Scientist: The target is a DUF1292 domain-containing protein from Veillonellaceae.

Target sequence: MDMKDEPIIVGIESPDGTVKDYVQDEVIPFAGKQFAVLVSIPETEDDEEEPEILLSRIDIDDKGEEEYVPPTDEEYDAVAAIYNEM

Starting minibinder: KKVRIYVGGKDADEVVDEIKERIKGKDLSADEVVDIVRDVAKKHDADDGVNVIVDDDDDDDDDVEVEIYRIKSKKKR

Predicted complex (target, then binder):
Amino acid sequence: MDMKDEPIIVGIESPDGTVKDYVQDEVIPFAGKQFAVLVSIPETEDDEEEPEILLSRIDIDDKGEEEYVPPTDEEYDAVAAIYNEM
Amino acid sequence: KKVRIYVGGKDADEVVDEIKERIKGKDLSADEVVDIVRDVAKKHDADDGVNVIVDDDDDDDDDVEVEIYRIKSKKKR
């Protein structure tokens, strides 16, 4: 049975107002929290750029819904170091 | 010098709007921008919803570029 049938997409709005989509690739546990590794989706079919990697903390709200928020500076550095060692 | 600001959470739009308003039309150093961003975040009780990354290639601060990114919740479809 395949229980994973939809990727999780996180949108990040650029300064010019356009929204770039990132796919959640990994979830890294750290300090009792969970952090998503977000990988950029190419904007065109002929995209030769390397994917952009960002980190986001996944918080659970009162309704049990996932909320993606930026890590603190310290969280970002620590989780990035963990990711780079994988 | 580039100041990248990532904002998320349920108050993100208000935080971003106020940051933009405070820096609009001003000639600010990177440190001044960071102070504004942190002050706005604290005002909105959004300290956990803001990450500020300063890309400092050298110490010459004549050129400060501010980029504000909004992390949306995951796409619902």
């Amino acid at each position: 049975m395949d229980m994973k049938d939809e990727p999780i997409i996180v949108g990040i709005e650029s300064p010019d107002g356009t929204v770039k989509d990132y796919v959640q690739d990994e979830v890294i546990p750290f300090a009792g929290k969970q952090f998503a590794v977000l990988v950029s989706i190419p904007e065109t079919e002929d995209d030769e750029e390397e994917p952009e990697i960002l980190l986001s903390r996944i918080d659970i709200d009162d309704k049990g819904e996932e909320e993606y928020v930026p890590p603190t500076d310290e969280e970002y550095d620590a989780v990035a170091a963990i990711y780079n060692e994988m | 010098k580039k100041v990248r600001i990532y904002v998320g959470g349920k108050d993100a739009d208000e935080v971003v709007d106020e940051i933009k308003e405070r820096i609009k039309g001003k000639d600010l150093s990177a440190d001044e921008v960071v102070d504004i961003v942190r002050d706005v975040a604290k005002k909105h009780d959004a300290d956990d919803g803001v990450n500020v990354i300063v890309d400092d290639d050298d110490d010459d601060d004549d050129d400060v570029e501010v980029e504000i990114y909004r992390i949306k919740s995951k796409k619902k479809r």

Colleague: Every structure and binding change here is computed by a model, not measured.

Scientist: Binder Ile71, in strand 3, rests against target Ile12, Tyr68 and Pro70. Does isoleucine 71 to arginine strengthen the hold?

Colleague: No, predicted binding gets far weaker, and no reliable pose emerges. This hydrophobic patch probably accommodates a charge poorly.

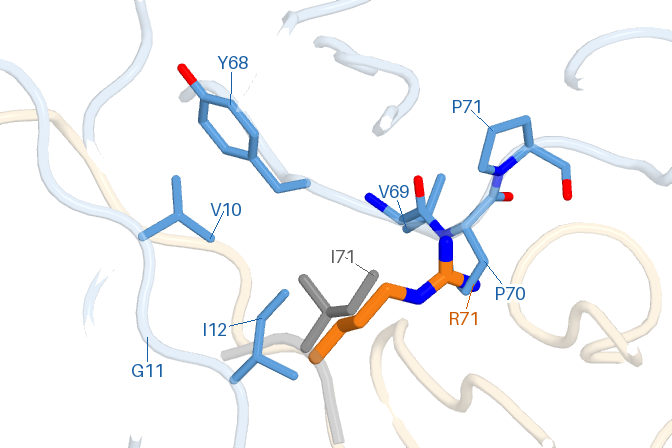
Isoleucine 71 to arginine on the parent's pose, with the old side chain gray, the new orange, and target residues including Ile12, Tyr68 and Pro70 blue. Here and below, any dashes link polar atoms that lie close in one sampled model; the text goes by what most predictions agree on, which may be fewer bonds.

Scientist: Binder loop residues Gly8 and Gly49 graze target Pro70, Gly8 also Val69, while Val52 in strand 2 brushes target Asp73. Are glycine 8 to isoleucine, glycine 49 to tryptophan and valine 52 to histidine favourable together?

Colleague: Strongly unfavourable, by prediction. The mutant cannot be placed with confidence. Added bulk may crowd the interface, but no single mutation can be blamed.

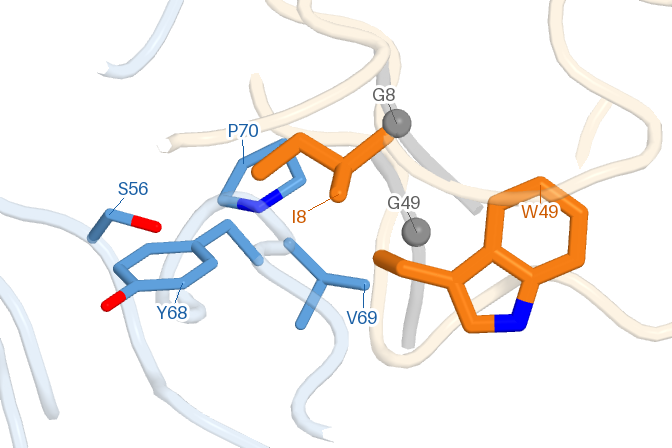
Glycine 8 to isoleucine and glycine 49 to tryptophan on the parent's pose, near target Val69 and Pro70.

Scientist: Binder Val7, in strand 1, skims target Pro70; Lys72, in strand 3, pairs backbones with target Gly11 and salt-bridges Glu13. Would valine 7 to leucine, isoleucine 71 to valine and lysine 72 to histidine compromise the hold?

Colleague: Unlikely; the modelled hold stays about the same. Val71 retains target Ile12 and Pro70, while His72 keeps the backbone bond and hydrogen-bonds to Glu13, which apparently suffices.

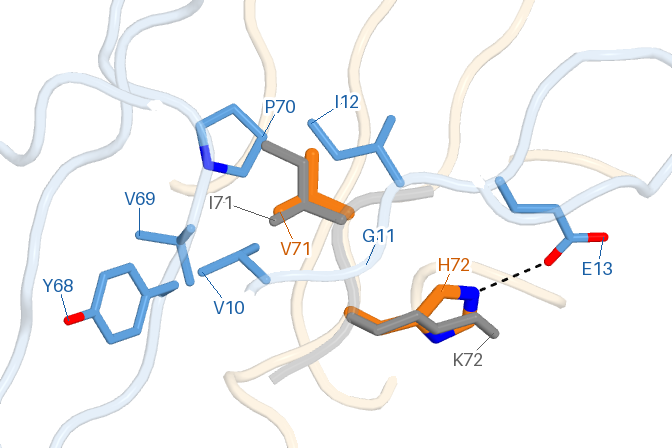
Isoleucine 71 to valine and lysine 72 to histidine, with target Ile12, Glu13 and Pro70.

Scientist: Binder Asn51, in strand 2, lies against target Pro70 and hydrogen-bonds to Asp73 and the Pro71 backbone. Tyr69, in strand 3, covers target Ile12, Ser14 and Pro15. How do asparagine 51 to threonine and tyrosine 69 to asparagine affect the bound state?

Colleague: It is predicted to be destabilised. Thr51 reaches target Tyr76 but loses the Asp73 bond, and Asn69 keeps only Ile12. Either loss could matter.

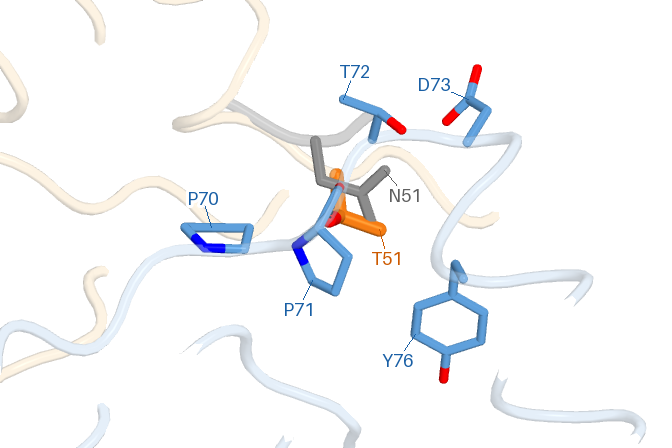
Asparagine 51 to threonine, with target Pro71, Asp73 and Tyr76.

Scientist: Binder Ile68, in strand 3, grazes target Glu13 through Pro15; loop Lys74 meets target Ile8 and Tyr68 and salt-bridges Glu66. Do isoleucine 68 to tryptophan, lysine 72 to leucine and lysine 74 to glutamine strengthen binding?

Colleague: No, computed binding stays roughly where it was. Both lysines' salt bridges go, but Leu72 reaches target Val19, perhaps compensating. Trp68 remains peripheral.

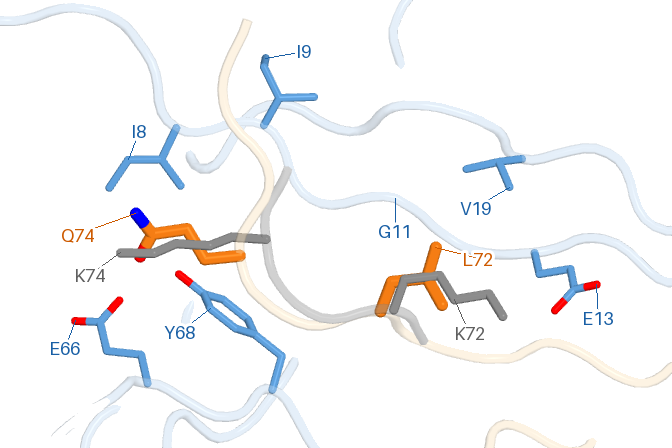
Lysine 72 to leucine and lysine 74 to glutamine, with target Glu13, Val19 and Glu66.

Scientist: Returning to the binder residues by target Pro70 and Pro15, are glycine 49 to valine, asparagine 51 to phenylalanine and tyrosine 69 to phenylalanine favourable?

Colleague: Unfavourable, the model says. Val49 meets target Val69 and Phe69 keeps the tyrosine's contacts. Phe51 spreads from target Pro70 to Tyr76 but forfeits both hydrogen bonds, which may outweigh the extra packing.

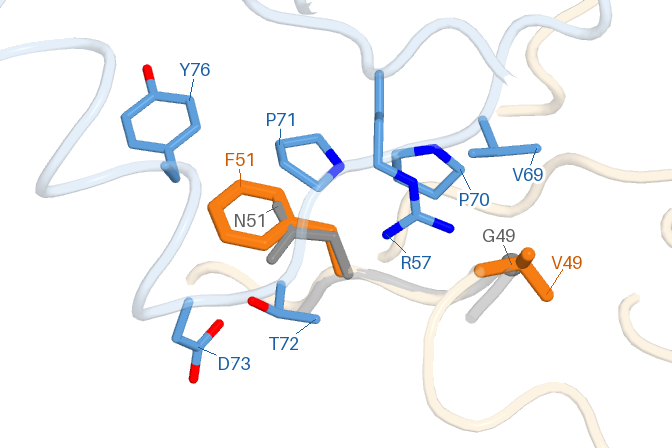
Asparagine 51 to phenylalanine and glycine 49 to valine, with target Val69, Pro71 and Asp73.

Scientist: Binder Glu21 and Val37, in helices 1 and 2, make no lasting target contact. Would glutamate 21 to aspartate and valine 37 to alanine compromise the hold?

Colleague: Unlikely; the expected hold is much the same, presumably because neither replacement engages the target either.

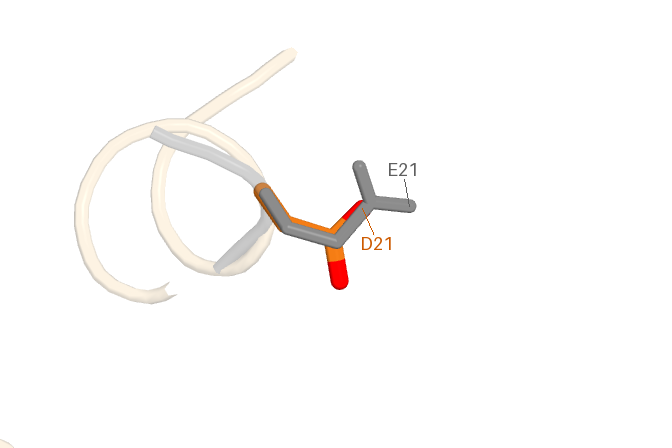
Glutamate 21 to aspartate, with the parent laid onto the new pose and no target residue nearby.

Scientist: Binder Gly8 and Ile71 both border target Pro70. What do glycine 8 to tyrosine and isoleucine 71 to valine do to the bound state?

Colleague: They destabilise it in the prediction. Tyr8 covers target Tyr68 through Pro70, while binder Tyr6 and Val71 lose Pro70. Since Val71 is tolerated in another mutant, the new ring may be displacing its neighbours.

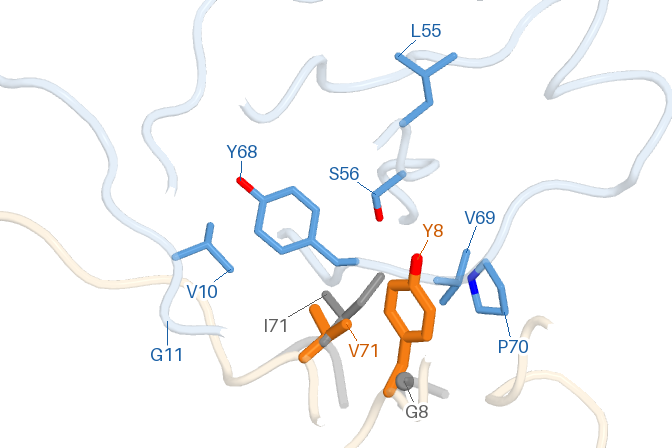
Isoleucine 71 to valine and glycine 8 to tyrosine, with target Tyr68, Val69 and Pro70.

Scientist: At those sites and the binder's peripheral Ile68, do glycine 8 to phenylalanine, isoleucine 68 to valine and isoleucine 71 to serine strengthen binding?

Colleague: No, predicted binding is much weaker, with no trustworthy pose. Bulk at 8 and lost hydrophobic contact at 71 are both plausible causes.

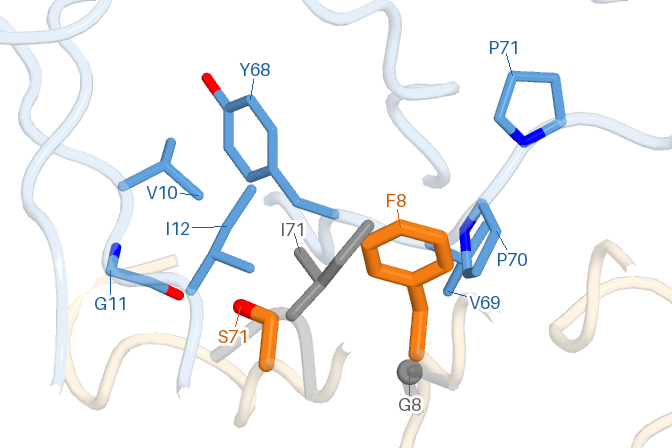
Isoleucine 71 to serine and glycine 8 to phenylalanine on the parent's pose, near target Ile12, Tyr68 and Pro70.

Scientist: Binder loop residue Gly9 lightly contacts target Glu67 through Val69. Is glycine 9 to tyrosine, with isoleucine 71 to tryptophan, favourable or unfavourable?

Colleague: Neither; it looks neutral in the model. Tyr9 leans on target Glu67. Trp71 keeps the isoleucine's partners, adds target Val69 and hydrogen-bonds to the Tyr68 backbone. Binder Asn51 loses its Pro71 bond, possibly offsetting that.

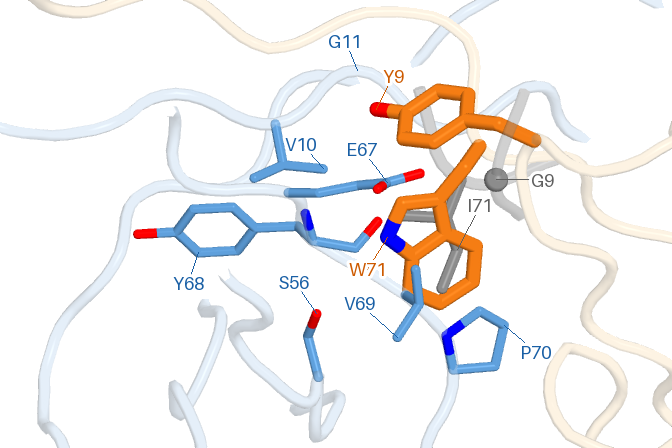
Isoleucine 71 to tryptophan and glycine 9 to tyrosine, with target Glu67 through Pro70.

Scientist: Would valine 7 to threonine, where the binder just skims target Pro70, compromise the hold?

Colleague: Unlikely; the computed hold hardly moves. Thr7 is equally marginal, which probably explains it. The starting design remains the parent sequence.

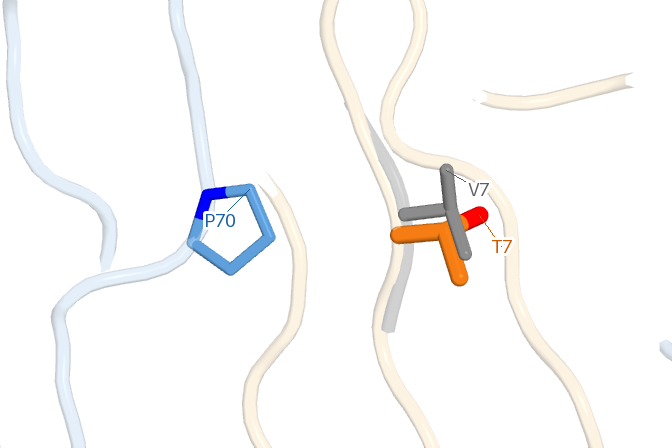
Valine 7 to threonine, with target Pro70.

Scientist: Binder Gly49 only brushes target Pro70. How would you characterise glycine 49 to lysine alone?

Colleague: The predicted bound state is stabilised, and this mutant becomes the parent sequence. Lys49 lies against target Val69 and salt-bridges Glu67; binder Lys10 also pairs with target Asp61. A long chain with a positive tip seems to suit a hydrophobic spot edged by acids.

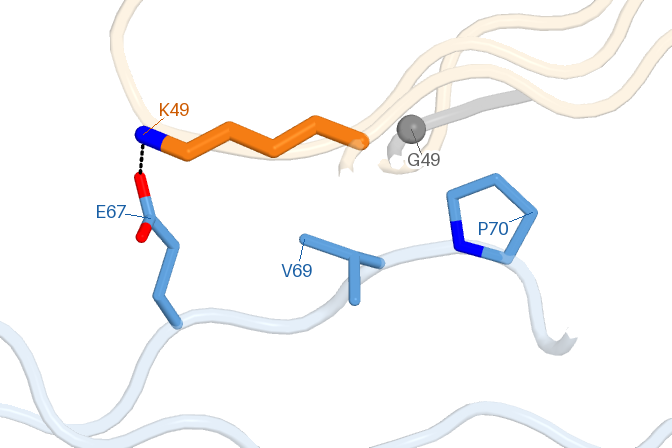
Glycine 49 to lysine, with target Glu67, Val69 and Pro70.

Scientist: Given those contacts with target Glu67 and Val69, does lysine 49 to histidine strengthen binding?

Colleague: No, modelled binding stays roughly level, so lysine remains. His49 keeps Val69 without the salt bridge, suggesting the charge is dispensable, though new contacts elsewhere may compensate.

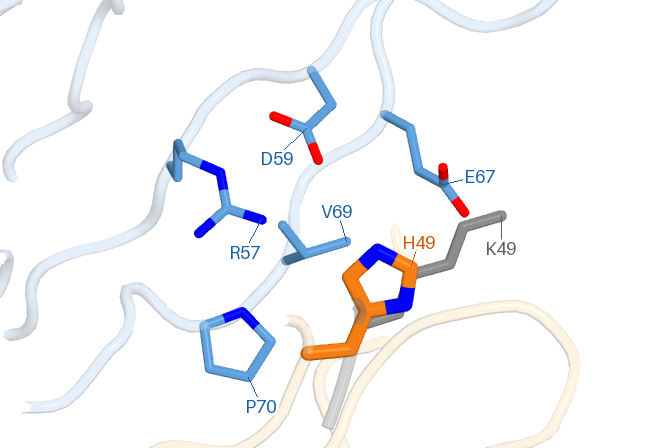
Lysine 49 to histidine, with target Glu67 and Val69.

Scientist: Binder Tyr6, in strand 1, sits on target Pro70. Arg70, in strand 3, holds target Glu13 by a backbone bond and a salt bridge. Are tyrosine 6 to tryptophan and arginine 70 to lysine favourable?

Colleague: Favourable, by prediction, and both enter the parent sequence. Trp6 spans target Ile12, Leu54 and Pro70, while Lys70 preserves the Glu13 interactions. The larger ring may fill the hydrophobic patch better, but neither mutation is tested alone.

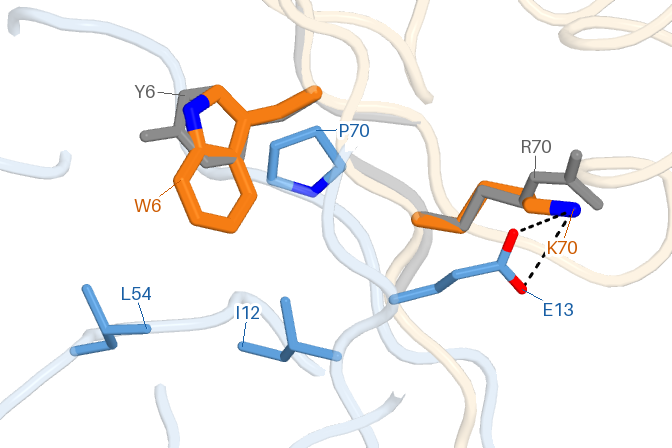
Arginine 70 to lysine and tyrosine 6 to tryptophan, with target Ile12, Glu13, Leu54 and Pro70.

Scientist: In the binder's loops, Asp63 has no steady target partner and Lys76 touches target Glu6 and Pro7. Lys72 now makes only its backbone bond to target Gly11. Would aspartate 63 to asparagine, lysine 72 to phenylalanine and lysine 76 to histidine compromise the hold?

Colleague: Unlikely; the hold is expected to tighten, and all three carry forward. Phe72 keeps that bond and settles over target Gly11 and Val19, while Asn63 and His76 lack persistent contacts. Covering the surface beside a glycine plausibly helps, though the ring's share is not isolated.

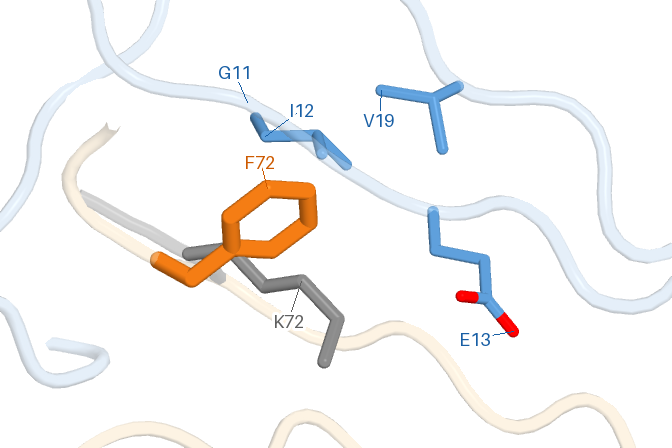
Lysine 72 to phenylalanine, with target Gly11 and Val19.

Scientist: Binder Trp6 now touches target Ile12 and Pro70, Asn51 bonds to Pro71 and Asp73, and Phe72 covers Val19. How do tryptophan 6 to tyrosine, asparagine 51 to glutamine and phenylalanine 72 to histidine affect the bound state?

Colleague: The modelled complex is destabilised. Tyr6 trades target Ile12 for Leu54, Gln51 loses both hydrogen bonds, and His72 exchanges Val19 for a bond to Glu13. Each could contribute.

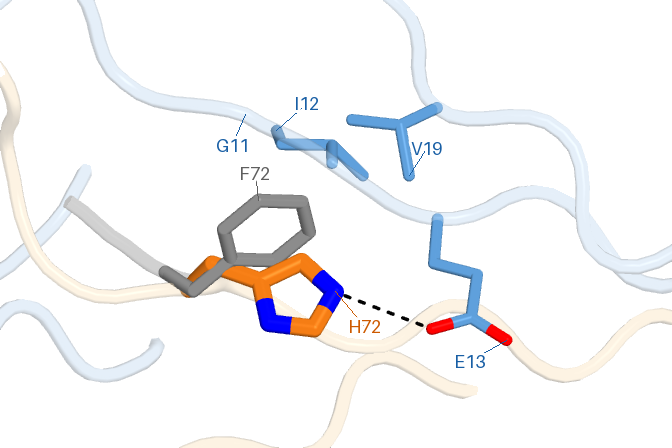
Phenylalanine 72 to histidine, with target Gly11, Glu13 and Val19.

Scientist: In the parent sequence, Asn51 has those two bonds, Ile68 grazes the target and Lys70 salt-bridges target Glu13. Do asparagine 51 to arginine, isoleucine 68 to tyrosine and lysine 70 to glycine strengthen binding?

Colleague: No, predicted binding gets far weaker. Arg51 salt-bridges target Asp73 but loses the Pro71 bond, Tyr68 stays peripheral, and Gly70 keeps only its backbone bond. Glycine may also loosen the strand.

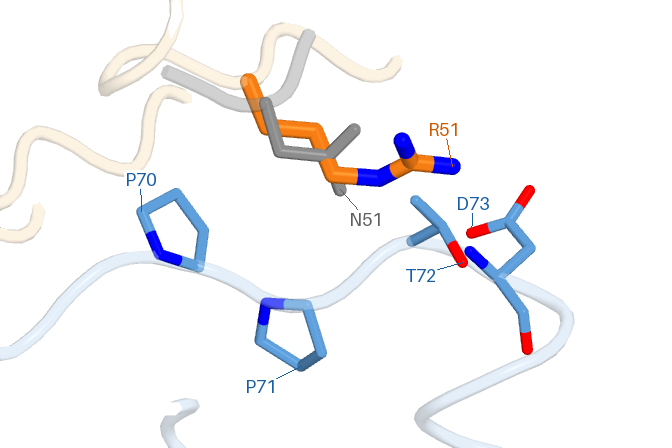
Asparagine 51 to arginine, with target Pro70 through Asp73.

Scientist: Which design comes out best?

Colleague: The one carrying Trp6, Lys49, Asn63, Lys70, Phe72 and His76. Its interface is confidently modelled, and it is predicted to bind far better than the start.

Final sequence: KKVRIWVGGKDADEVVDEIKERIKGKDLSADEVVDIVRDVAKKHDADDKVNVIVDDDDDDDDNVEVEIYKIFSKKHR

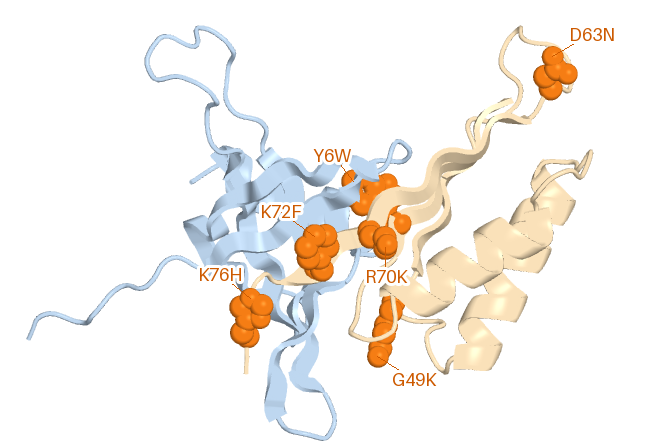
The final complex, target pale blue and binder pale orange, with side chains that differ from the start as orange spheres.

Scientist: What does this target want from a binder?

Colleague: The predictions favour backbone pairing from binder positions 70, 72 and 74 to target Glu13, Gly11 and Ile9. Around it they favour hydrophobic cover: Trp6 on target Ile12 and Pro70, a nonpolar residue at 71 on Tyr68 and Pro70, and Phe72 over Gly11 and Val19. The preferred polar contacts are a positive side chain at 70 for target Glu13 and Asn51 bonding to target Pro71 and Asp73. At 49, lysine or histidine reaches target Val69.

They argue against arginine at binder position 71. Less certainly, because these come with other mutations, they also discourage serine at 71, bulk at Gly8, glycine at 70 and replacing Asn51.